The site on this target is a broad, mostly aromatic surface. Tryptophans, phenylalanines and tyrosines lie close together, with a few lysines around and among them. A binder has to bury enough greasy surface against the rings to hold on, yet still offer the lysines and the polar edges of the rings something to pair with. Too much charge in the wrong place leaves a charged group stranded against an aromatic face, while too little leaves the lysines without partners.

The target is a STAS/SEC14 domain-containing protein from Desulfomonile tiedjei, and the binder is a 66-residue minibinder. Nothing here was measured at the bench: the structures, contacts and binding outcomes are all computational predictions.

Target sequence: MIEILDRSEGNILAVRAINKLTEEDYENVLIPKLEALIQTHGSARFLFFMDKDFGGWTSGGFWDYAKFGTKHQNDFDKVAAVGGPKWLEQWMKFKSYFVRAQIKTFPVESLEEAWTWIKS

Starting binder sequence: QEEIDFDALTEEELLRLARELMREEFGDEFEELYNSDINSPYGDFFKQEAIHLAFLIYLRRRRRRQ

Modelled complex:
Amino acid sequence: MIEILDRSEGNILAVRAINKLTEEDYENVLIPKLEALIQTHGSARFLFFMDKDFGGWTSGGFWDYAKFGTKHQNDFDKVAAVGGPKWLEQWMKFKSYFVRAQIKTFPVESLEEAWTWIKS
Amino acid sequence: QEEIDFDALTEEELLRLARELMREEFGDEFEELYNSDINSPYGDFFKQEAIHLAFLIYLRRRRRRQ
């Protein structure tokens, strides 16, 4: 499940991810909103706040996640991953070799630092 | 080398492929992370991130073969 955060602004989409993200979350919410930001601004920034209960994707949601990321691998400036498990930091470092965006992870208590960074 | 249809692979096949591709790309750094966390209670999220990284490695290599 996905919730749009009120602090979304400009070319920044910020969301709270809860439990598992589905194909419907991508097709009805994430894809149309992010593509509109990319069309309007030339690029997007994405703040991904992982709720305590975030558990990844459903099977269909995962392939939408992976394929959408590939389609737009050069269309993001910054991605902030807030919350989530400790091992995620190293996976994001590995992924940074394959995408144009700057990617940073933040612990949940550093949400304001994430906002300062994604606006900079 | 042959084209891989990730949609046609089972989770076990995807994870085996992911381990191979990441070991080739990142070596010892990957081995430490994978061995410590693959059997953790994080479930599907860790596996999905490993598979996604494998997909990125595969696509980059496929692009280079053109």

In the starting model, the binder's third helix carries much of the interface. Its F45 reaches into a pocket lined by the target's M50, F54, W57, P85 and W87. E49 pairs with K95 and hydrogen-bonds to Y65, and L53 lies against W91, F94 and F98. The first two helices add F26, F30 and L33 over the target's W87 to F98 stretch, while the loop before them places D7 near K67. Each variant below is built on the best design so far, called the parent.

## Variant 1: positions 25 and 59

Upon substitution of E to S at position 25 and L to A at position 59, the complex with the target is predicted to form less readily. In the parent, E25 on helix 1 touches the target's F98, and L59 on helix 3 touches T70. Neither replacement keeps a steady contact, and D7 also loses its salt bridge with K67. Both new side chains are smaller, which probably explains the lost packing, but the pair cannot be separated. The parent stays.

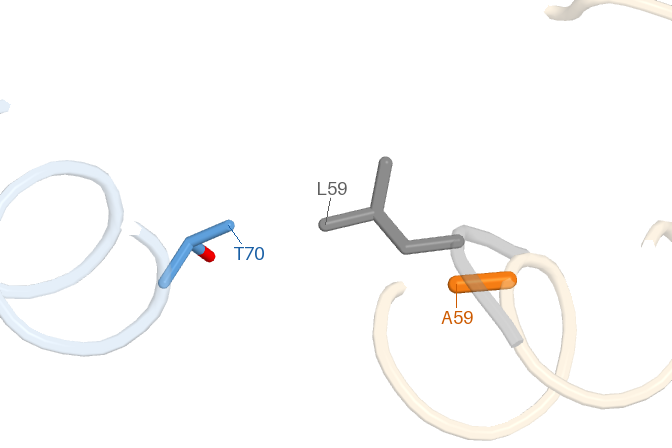
L to A at position 59, beside the target's T70; the old side chain is gray, the new one orange and the target blue. Only one of the repeated predictions is pictured each time, with dashes for its possible hydrogen bonds; the discussion ignores those that don't recur across predictions.

## Variant 2: positions 37 and 59

Incorporating D to V at position 37 and L to H at position 59 is not expected to alter affinity. D37, on helix 2, rests against the target's W87, and V37 does the same. H59 still reaches T70, as L59 does. Some contacts shift elsewhere, including the loss of the D44 salt bridge with K20. The likely reason for the even result is that both new side chains are large enough to keep their neighbours. The parent is unchanged.

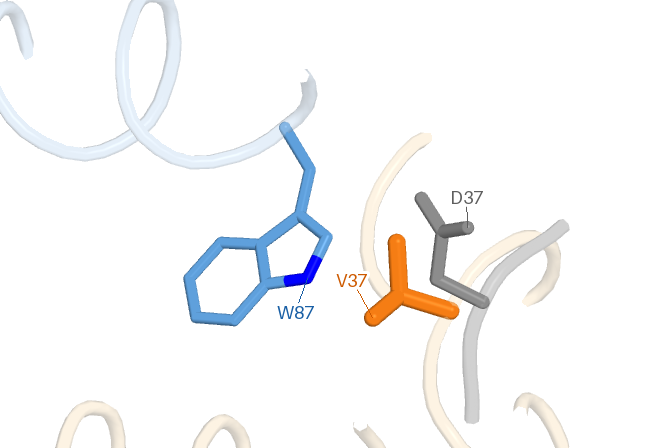
D to V at position 37, shown with the target's W87.

## Variant 3: position 55

Change: F to D at position 55. Predicted effect on the binder's hold on the target: looser. F55, on helix 3, packs against the target's A66. D55 finds contacts of its own, touching W63 and T70 and hydrogen-bonding to T70, but it brings a negative charge to a largely nonpolar spot. That cost probably outweighs the new hydrogen bond. The contact count at this position does not fall, so contacts alone would not have forecast the result. F55 remains in the parent.

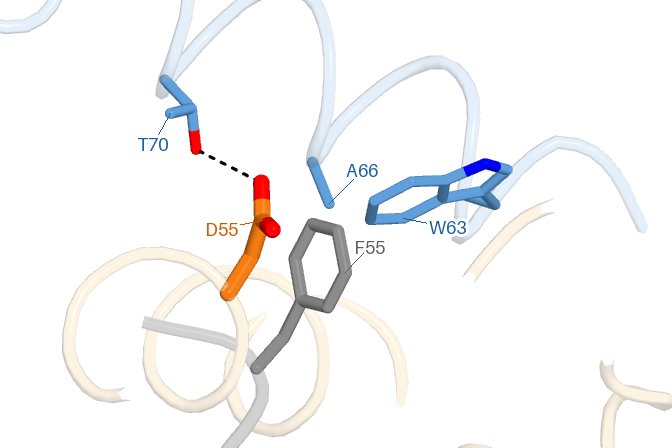
F to D at position 55, near the target's W63, A66 and T70.

## Variant 4: positions 44 and 49

Against the target, the variant with D to I at position 44 and E to R at position 49 is predicted to perform worse than the parent. Both residues are on helix 3. D44 forms a salt bridge with the target's K20; I44 instead packs on W57, S59 and F62. E49 pairs with K95, while R49 keeps the hydrogen bond to Y65 but loses that salt bridge. Two acids that face lysines are gone, a plausible reason for the drop, though the variant does not show which loss matters more. Neither substitution is carried forward.

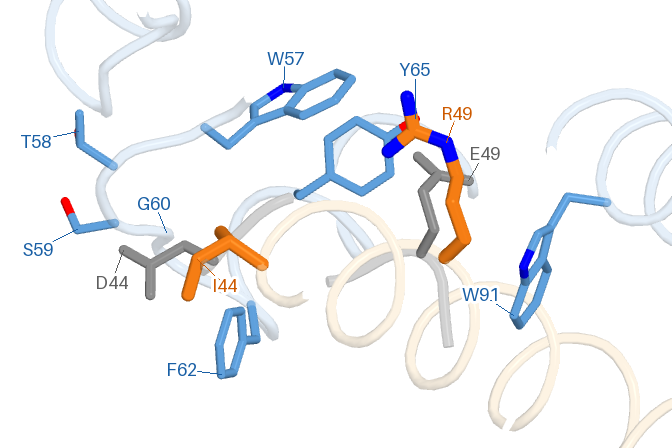
D to I at position 44 and E to R at position 49, with the old binder laid onto the new pose, near the target's W57, F62, Y65 and W91.

## Variant 5: positions 25 and 49

Status of E to W at position 25 with E to P at position 49: affinity is predicted to be greatly diminished versus the parent. The model finds no dependable placement for this binder on the target, so there are no new contacts to read. What is at stake is clear from the parent: E25's contact with F98, and E49's links to W57, W87, W91, Y65 and K95. Proline is a poor fit in the middle of a helix, so P49 may disturb helix 3 itself, but W25 arrives with it and could share the blame. The parent stays.

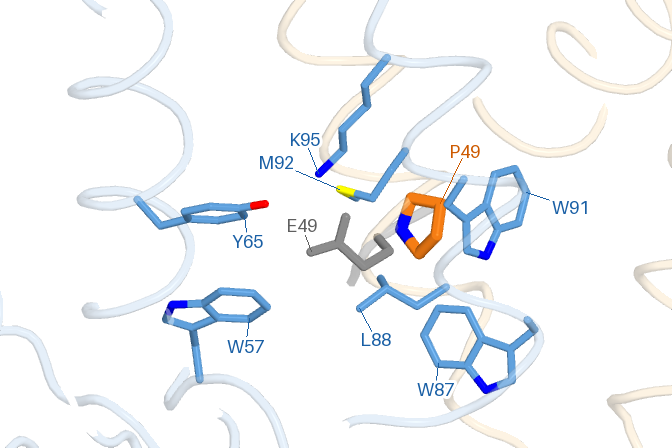
E to P at position 49, with the variant laid onto the earlier design's pose, near the target's Y65, W87, W91 and K95.

## Variant 6: position 29

Upon substitution of E to Q at position 29, the complex is predicted to form about as readily as before. E29, on helix 2, hydrogen-bonds to the target's Q90 and packs on F94. Q29 keeps the F94 contact but not the hydrogen bond. The two side chains are nearly the same size, which fits the preserved packing, and the hydrogen bond seems to add little here. E29 stays in the parent.

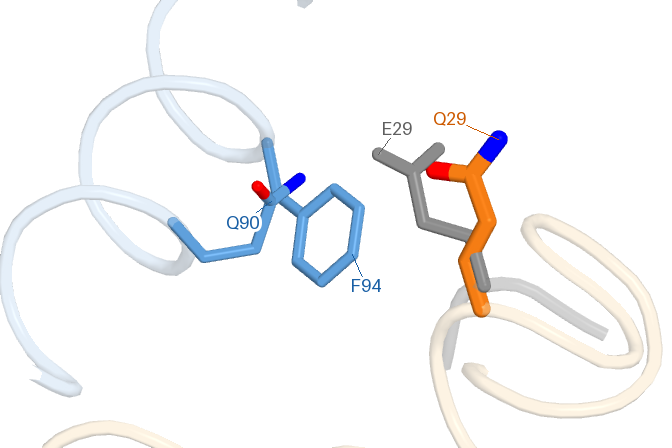
E to Q at position 29, beside the target's Q90 and F94.

## Variant 7: positions 42 and 49

Incorporating Y to W at position 42 and E to Q at position 49 is predicted to leave affinity about where it was. Y42, in the loop before helix 3, packs on the target's P85 and W87; W42 keeps both and adds F54. At position 49, the salt bridge with K95 becomes a hydrogen bond to the same lysine, while contact with W87 and W91 persists. Q49 is uncharged but still polar, which may be why K95 is not left without a partner. Any loss there could also be masked by gains from W42. The parent is kept.

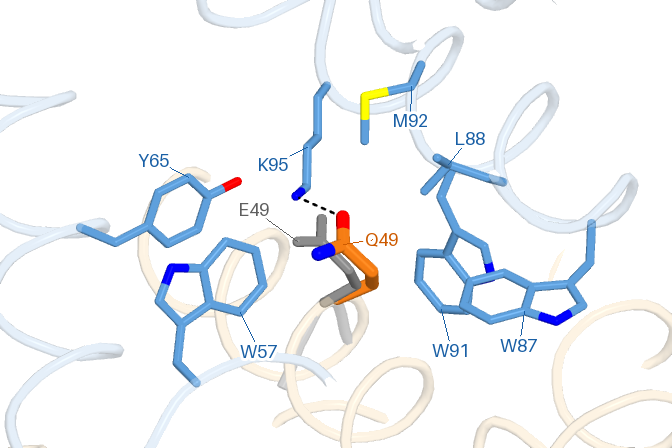
E to Q at position 49, near the target's Y65, W87, W91 and K95.

## Variant 8: positions 29 and 53

Change: E to V at position 29 and L to F at position 53. Predicted effect on the binder's hold on the target: much looser. The contacts at the two sites hardly explain this. V29 still touches Q90 and F94, and F53 touches the same four residues as L53: W91, F94, K95 and F98. Elsewhere, L33 loses W91 and E49 loses W57. A bulkier ring at position 53 may crowd a spot that suits leucine, but that is only a guess, and V29 cannot be cleared. Both original residues stay.

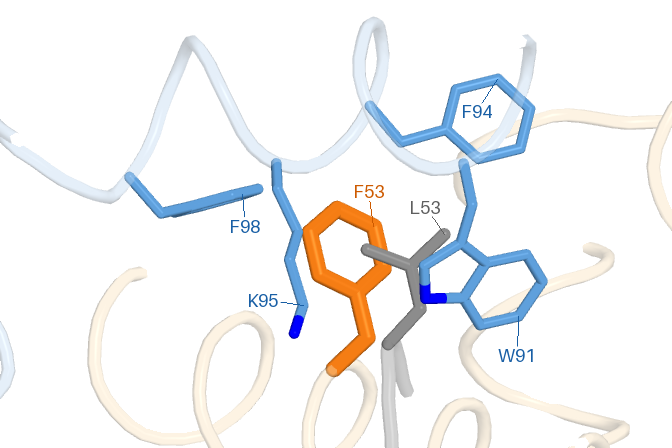
L to F at position 53, among the target's W91, F94, K95 and F98.

## Variant 9: positions 36 and 55

Against the target, the variant with S to E at position 36 and F to M at position 55 is predicted to perform about on par with the parent. Position 36, on helix 2, has no steady contact with the target before or after. At position 55, M55 keeps F55's contact with A66 and also reaches W63. Methionine is nonpolar like phenylalanine, so the spot keeps its greasy character, in contrast to the aspartate tried there earlier. Neither substitution is carried forward.

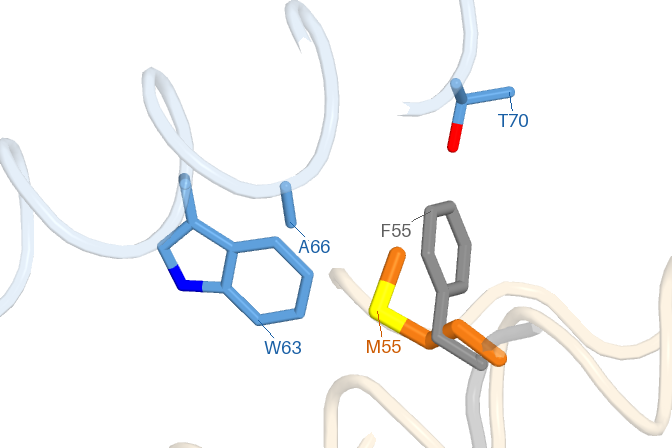
F to M at position 55, near the target's W63, A66 and T70.

## Variant 10: position 53

Status of L to R at position 53: affinity is predicted to be greatly diminished versus the parent. L53 sits on helix 3 against the target's W91, F94, K95 and F98. With R53, the model no longer gives a trustworthy pose. Arginine puts a positive charge among aromatic rings and beside the target's own K95, so lost greasy packing and charge repulsion are both likely contributors. This is a single substitution, so the predicted drop belongs to it alone. L53 stays.

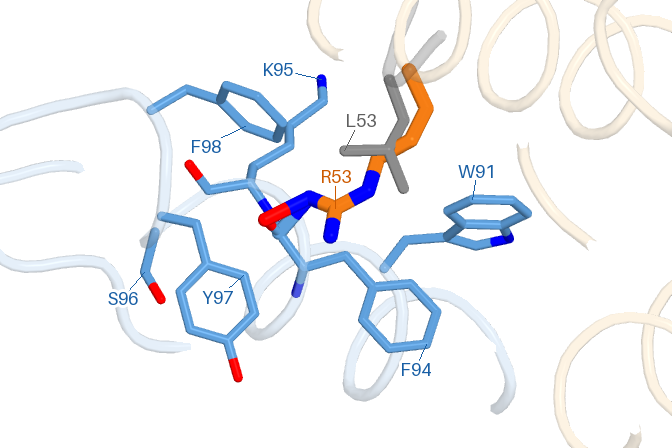
L to R at position 53, near the target's W91, F94, K95 and F98.

## Variant 11: position 7

Upon substitution of D to E at position 7, the complex with the target is predicted to form more readily. D7, in the loop ahead of helix 1, makes a salt bridge with the target's K67. E7 keeps that salt bridge and also packs on W63. Glutamate carries the same charge on a longer side chain, which probably lets it do both jobs. E7 is carried forward, and this design becomes the parent.

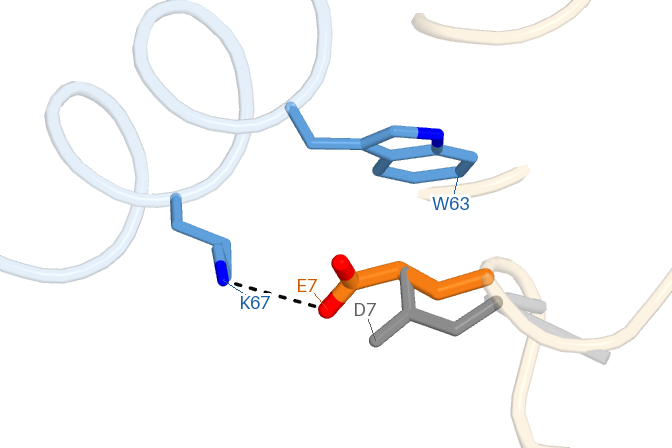
D to E at position 7, beside the target's W63 and K67.

## Variant 12: positions 7 and 26

Incorporating E to L at position 7 and F to H at position 26 is predicted to reduce affinity. L7 still packs on the target's W63 but gives up the salt bridge with K67. On helix 1, F26 packs on F94 and F98, whereas H26 touches only Y97. Histidine is smaller and more polar than phenylalanine, a likely handicap against these rings, but the lost salt bridge may also count. The two cannot be told apart here. The parent keeps E7 and F26.

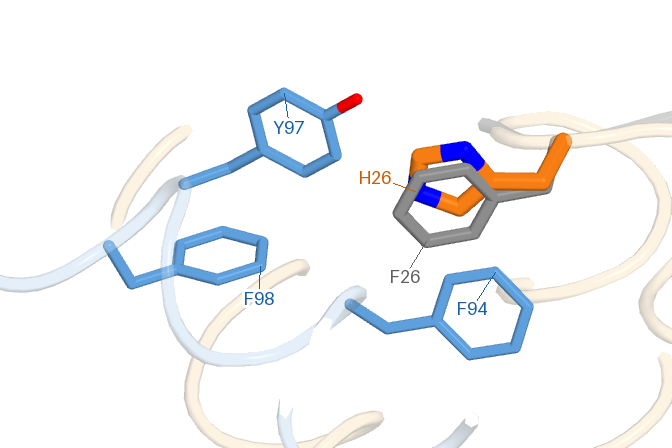
F to H at position 26, near the target's F94, Y97 and F98.

## Variant 13: position 55

Change: F to M at position 55, now on the parent that carries E7. Predicted effect on the binder's hold on the target: neither tighter nor looser, to a close approximation. M55 again holds A66 and adds W63, and L14 on helix 1 gains contact with W63 as well. The extra contacts do not translate into a predicted gain. One nonpolar side chain has replaced another, which fits an even result. F55 stays for now.

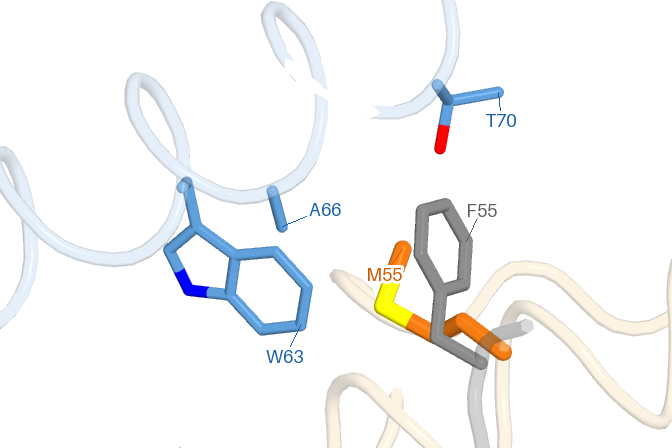
F to M at position 55 in the E7 background, near the target's W63, A66 and T70.

## Variant 14: positions 45 and 63

Against the target, the variant with F to E at position 45 and R to L at position 63 is predicted to perform far worse than the parent. F45 fills the pocket formed by M50, F54, G56, W57, P85, W87 and L88. E45 keeps only G56, W57 and W87 from that set, adding a salt bridge with K20 and a hydrogen bond to the backbone of W57. R63 merely grazes Q73, and L63 has no steady contact. The likely cause is a charged side chain where a large aromatic one was buried, although R63 changes too. The parent stays.

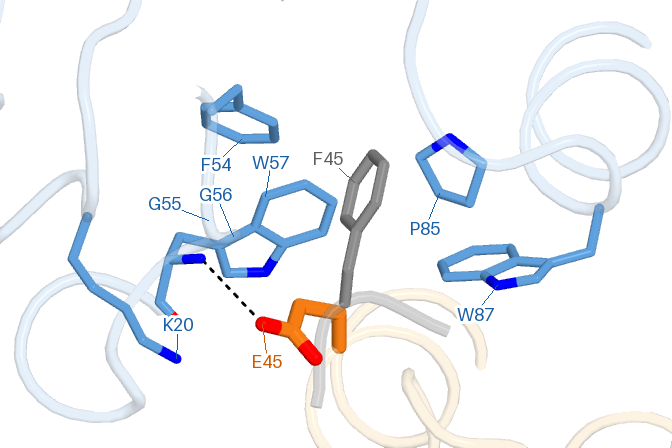
F to E at position 45, near the target's K20, F54, W57, P85 and W87.

## Variant 15: positions 49 and 55

Status of E to R at position 49 with F to Q at position 55: affinity is predicted to be greatly diminished versus the parent. No reliable pose emerges, so the new side chains cannot be assigned contacts. In the parent, E49 pairs with the target's K95 and hydrogen-bonds to Y65, while F55 packs on A66. Arginine would set like charge against K95, and glutamine would bring polarity to a nonpolar spot. Either could hurt, and their shares are unknown. Both original residues stay.

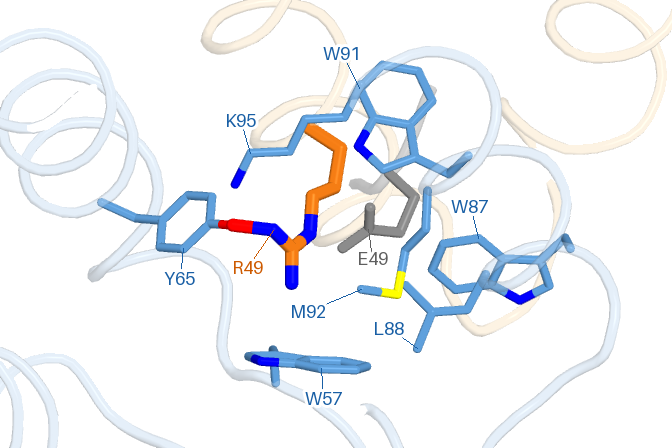
E to R at position 49, near the target's Y65, W87, W91 and K95.

## Variant 16: positions 50 and 55

Upon substitution of A to V at position 50 and F to M at position 55, the complex is predicted to form more readily. On helix 3, V50 packs on the target's W91 as A50 does, but with a larger nonpolar side chain. M55 keeps A66 and adds W63. E49 gains a hydrogen bond to W91, while H52 loses one to K95. Because F to M alone leaves the prediction about level, V50 probably contributes, perhaps only in company with M55. Both substitutions are carried forward in the new parent.

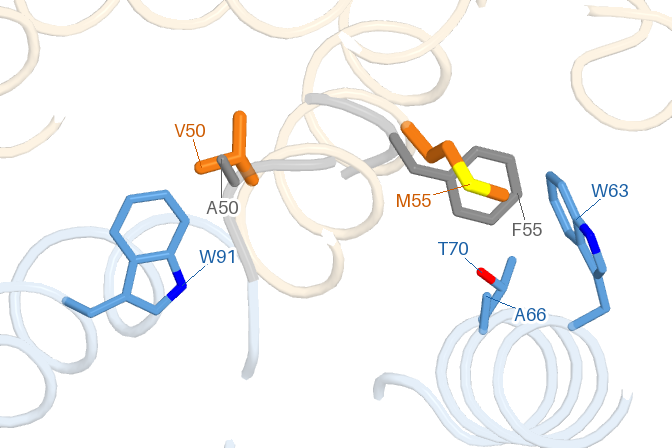
A to V at position 50 and F to M at position 55, near the target's W63, A66, T70 and W91.

## Variant 17: positions 2 and 7

Incorporating E to P at position 2 and E to L at position 7 is predicted to boost affinity. Position 2, near the start of the chain, has no steady contact with the target in either form. L7 keeps the packing on W63 and drops the salt bridge with K67, while H52 exchanges a hydrogen bond to Y65 for one to T70. Leucine's nonpolar side chain suits a tryptophan, which may offset the lost charge pair, but the contribution of P2 is unresolved. Both substitutions are carried forward.

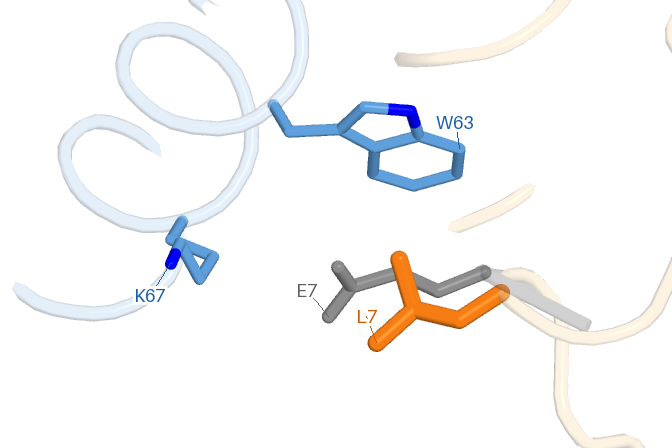
E to L at position 7, beside the target's W63 and K67.

## The resulting design

This last variant is the overall best, and it is predicted to bind far better than the starting design. It differs from the start at four positions: P2, L7, V50 and M55.

Final binder sequence: QPEIDFLALTEEELLRLARELMREEFGDEFEELYNSDINSPYGDFFKQEVIHLAMLIYLRRRRRRQ

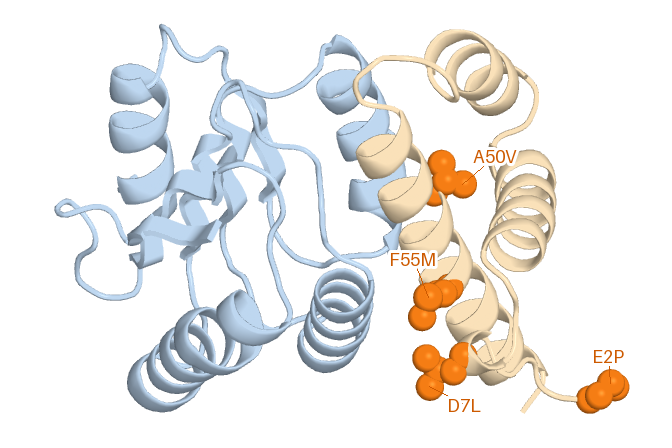
The whole final complex, with the target in pale blue, the binder in pale orange, and the side chains that differ from the start as orange spheres.

## What this target wants from a binder

The predictions favor a greasy third helix with an acid set into it. Position 45 calls for a large aromatic side chain to fill the pocket around W57 and W87; glutamate there goes with a large predicted loss, though another substitution accompanies it. Position 53 wants leucine, facing W91, F94 and F98. Arginine alone is heavily penalized, and phenylalanine does poorly in a pair whose blame is unsettled.

Position 55 wants a nonpolar side chain near W63 and A66. Phenylalanine and methionine are about equal when swapped alone, aspartate is worse, and glutamine appears only in a failing pair. Position 50 seems to gain from valine against W91, but only together with methionine at 55.

Position 49 is best kept able to pair with K95. Glutamate serves well and glutamine appears tolerable, while arginine and proline appear only in variants predicted to be worse, always with a partner substitution. An acid at 44, facing K20, is a sensible default, though its loss is never tested alone.

On the first helix and the loop before it, position 26 probably prefers phenylalanine over histidine. Position 7 should reach W63: glutamate improves on aspartate by itself, and leucine does well alongside proline at 2 but not alongside histidine at 26. Position 29 is more forgiving, since glutamine matches glutamate.

What to avoid, then, is charge placed against the aromatic surface and positive charge near K95. Contact lists alone are also a weak guide: several variants gain contacts without any predicted gain in binding.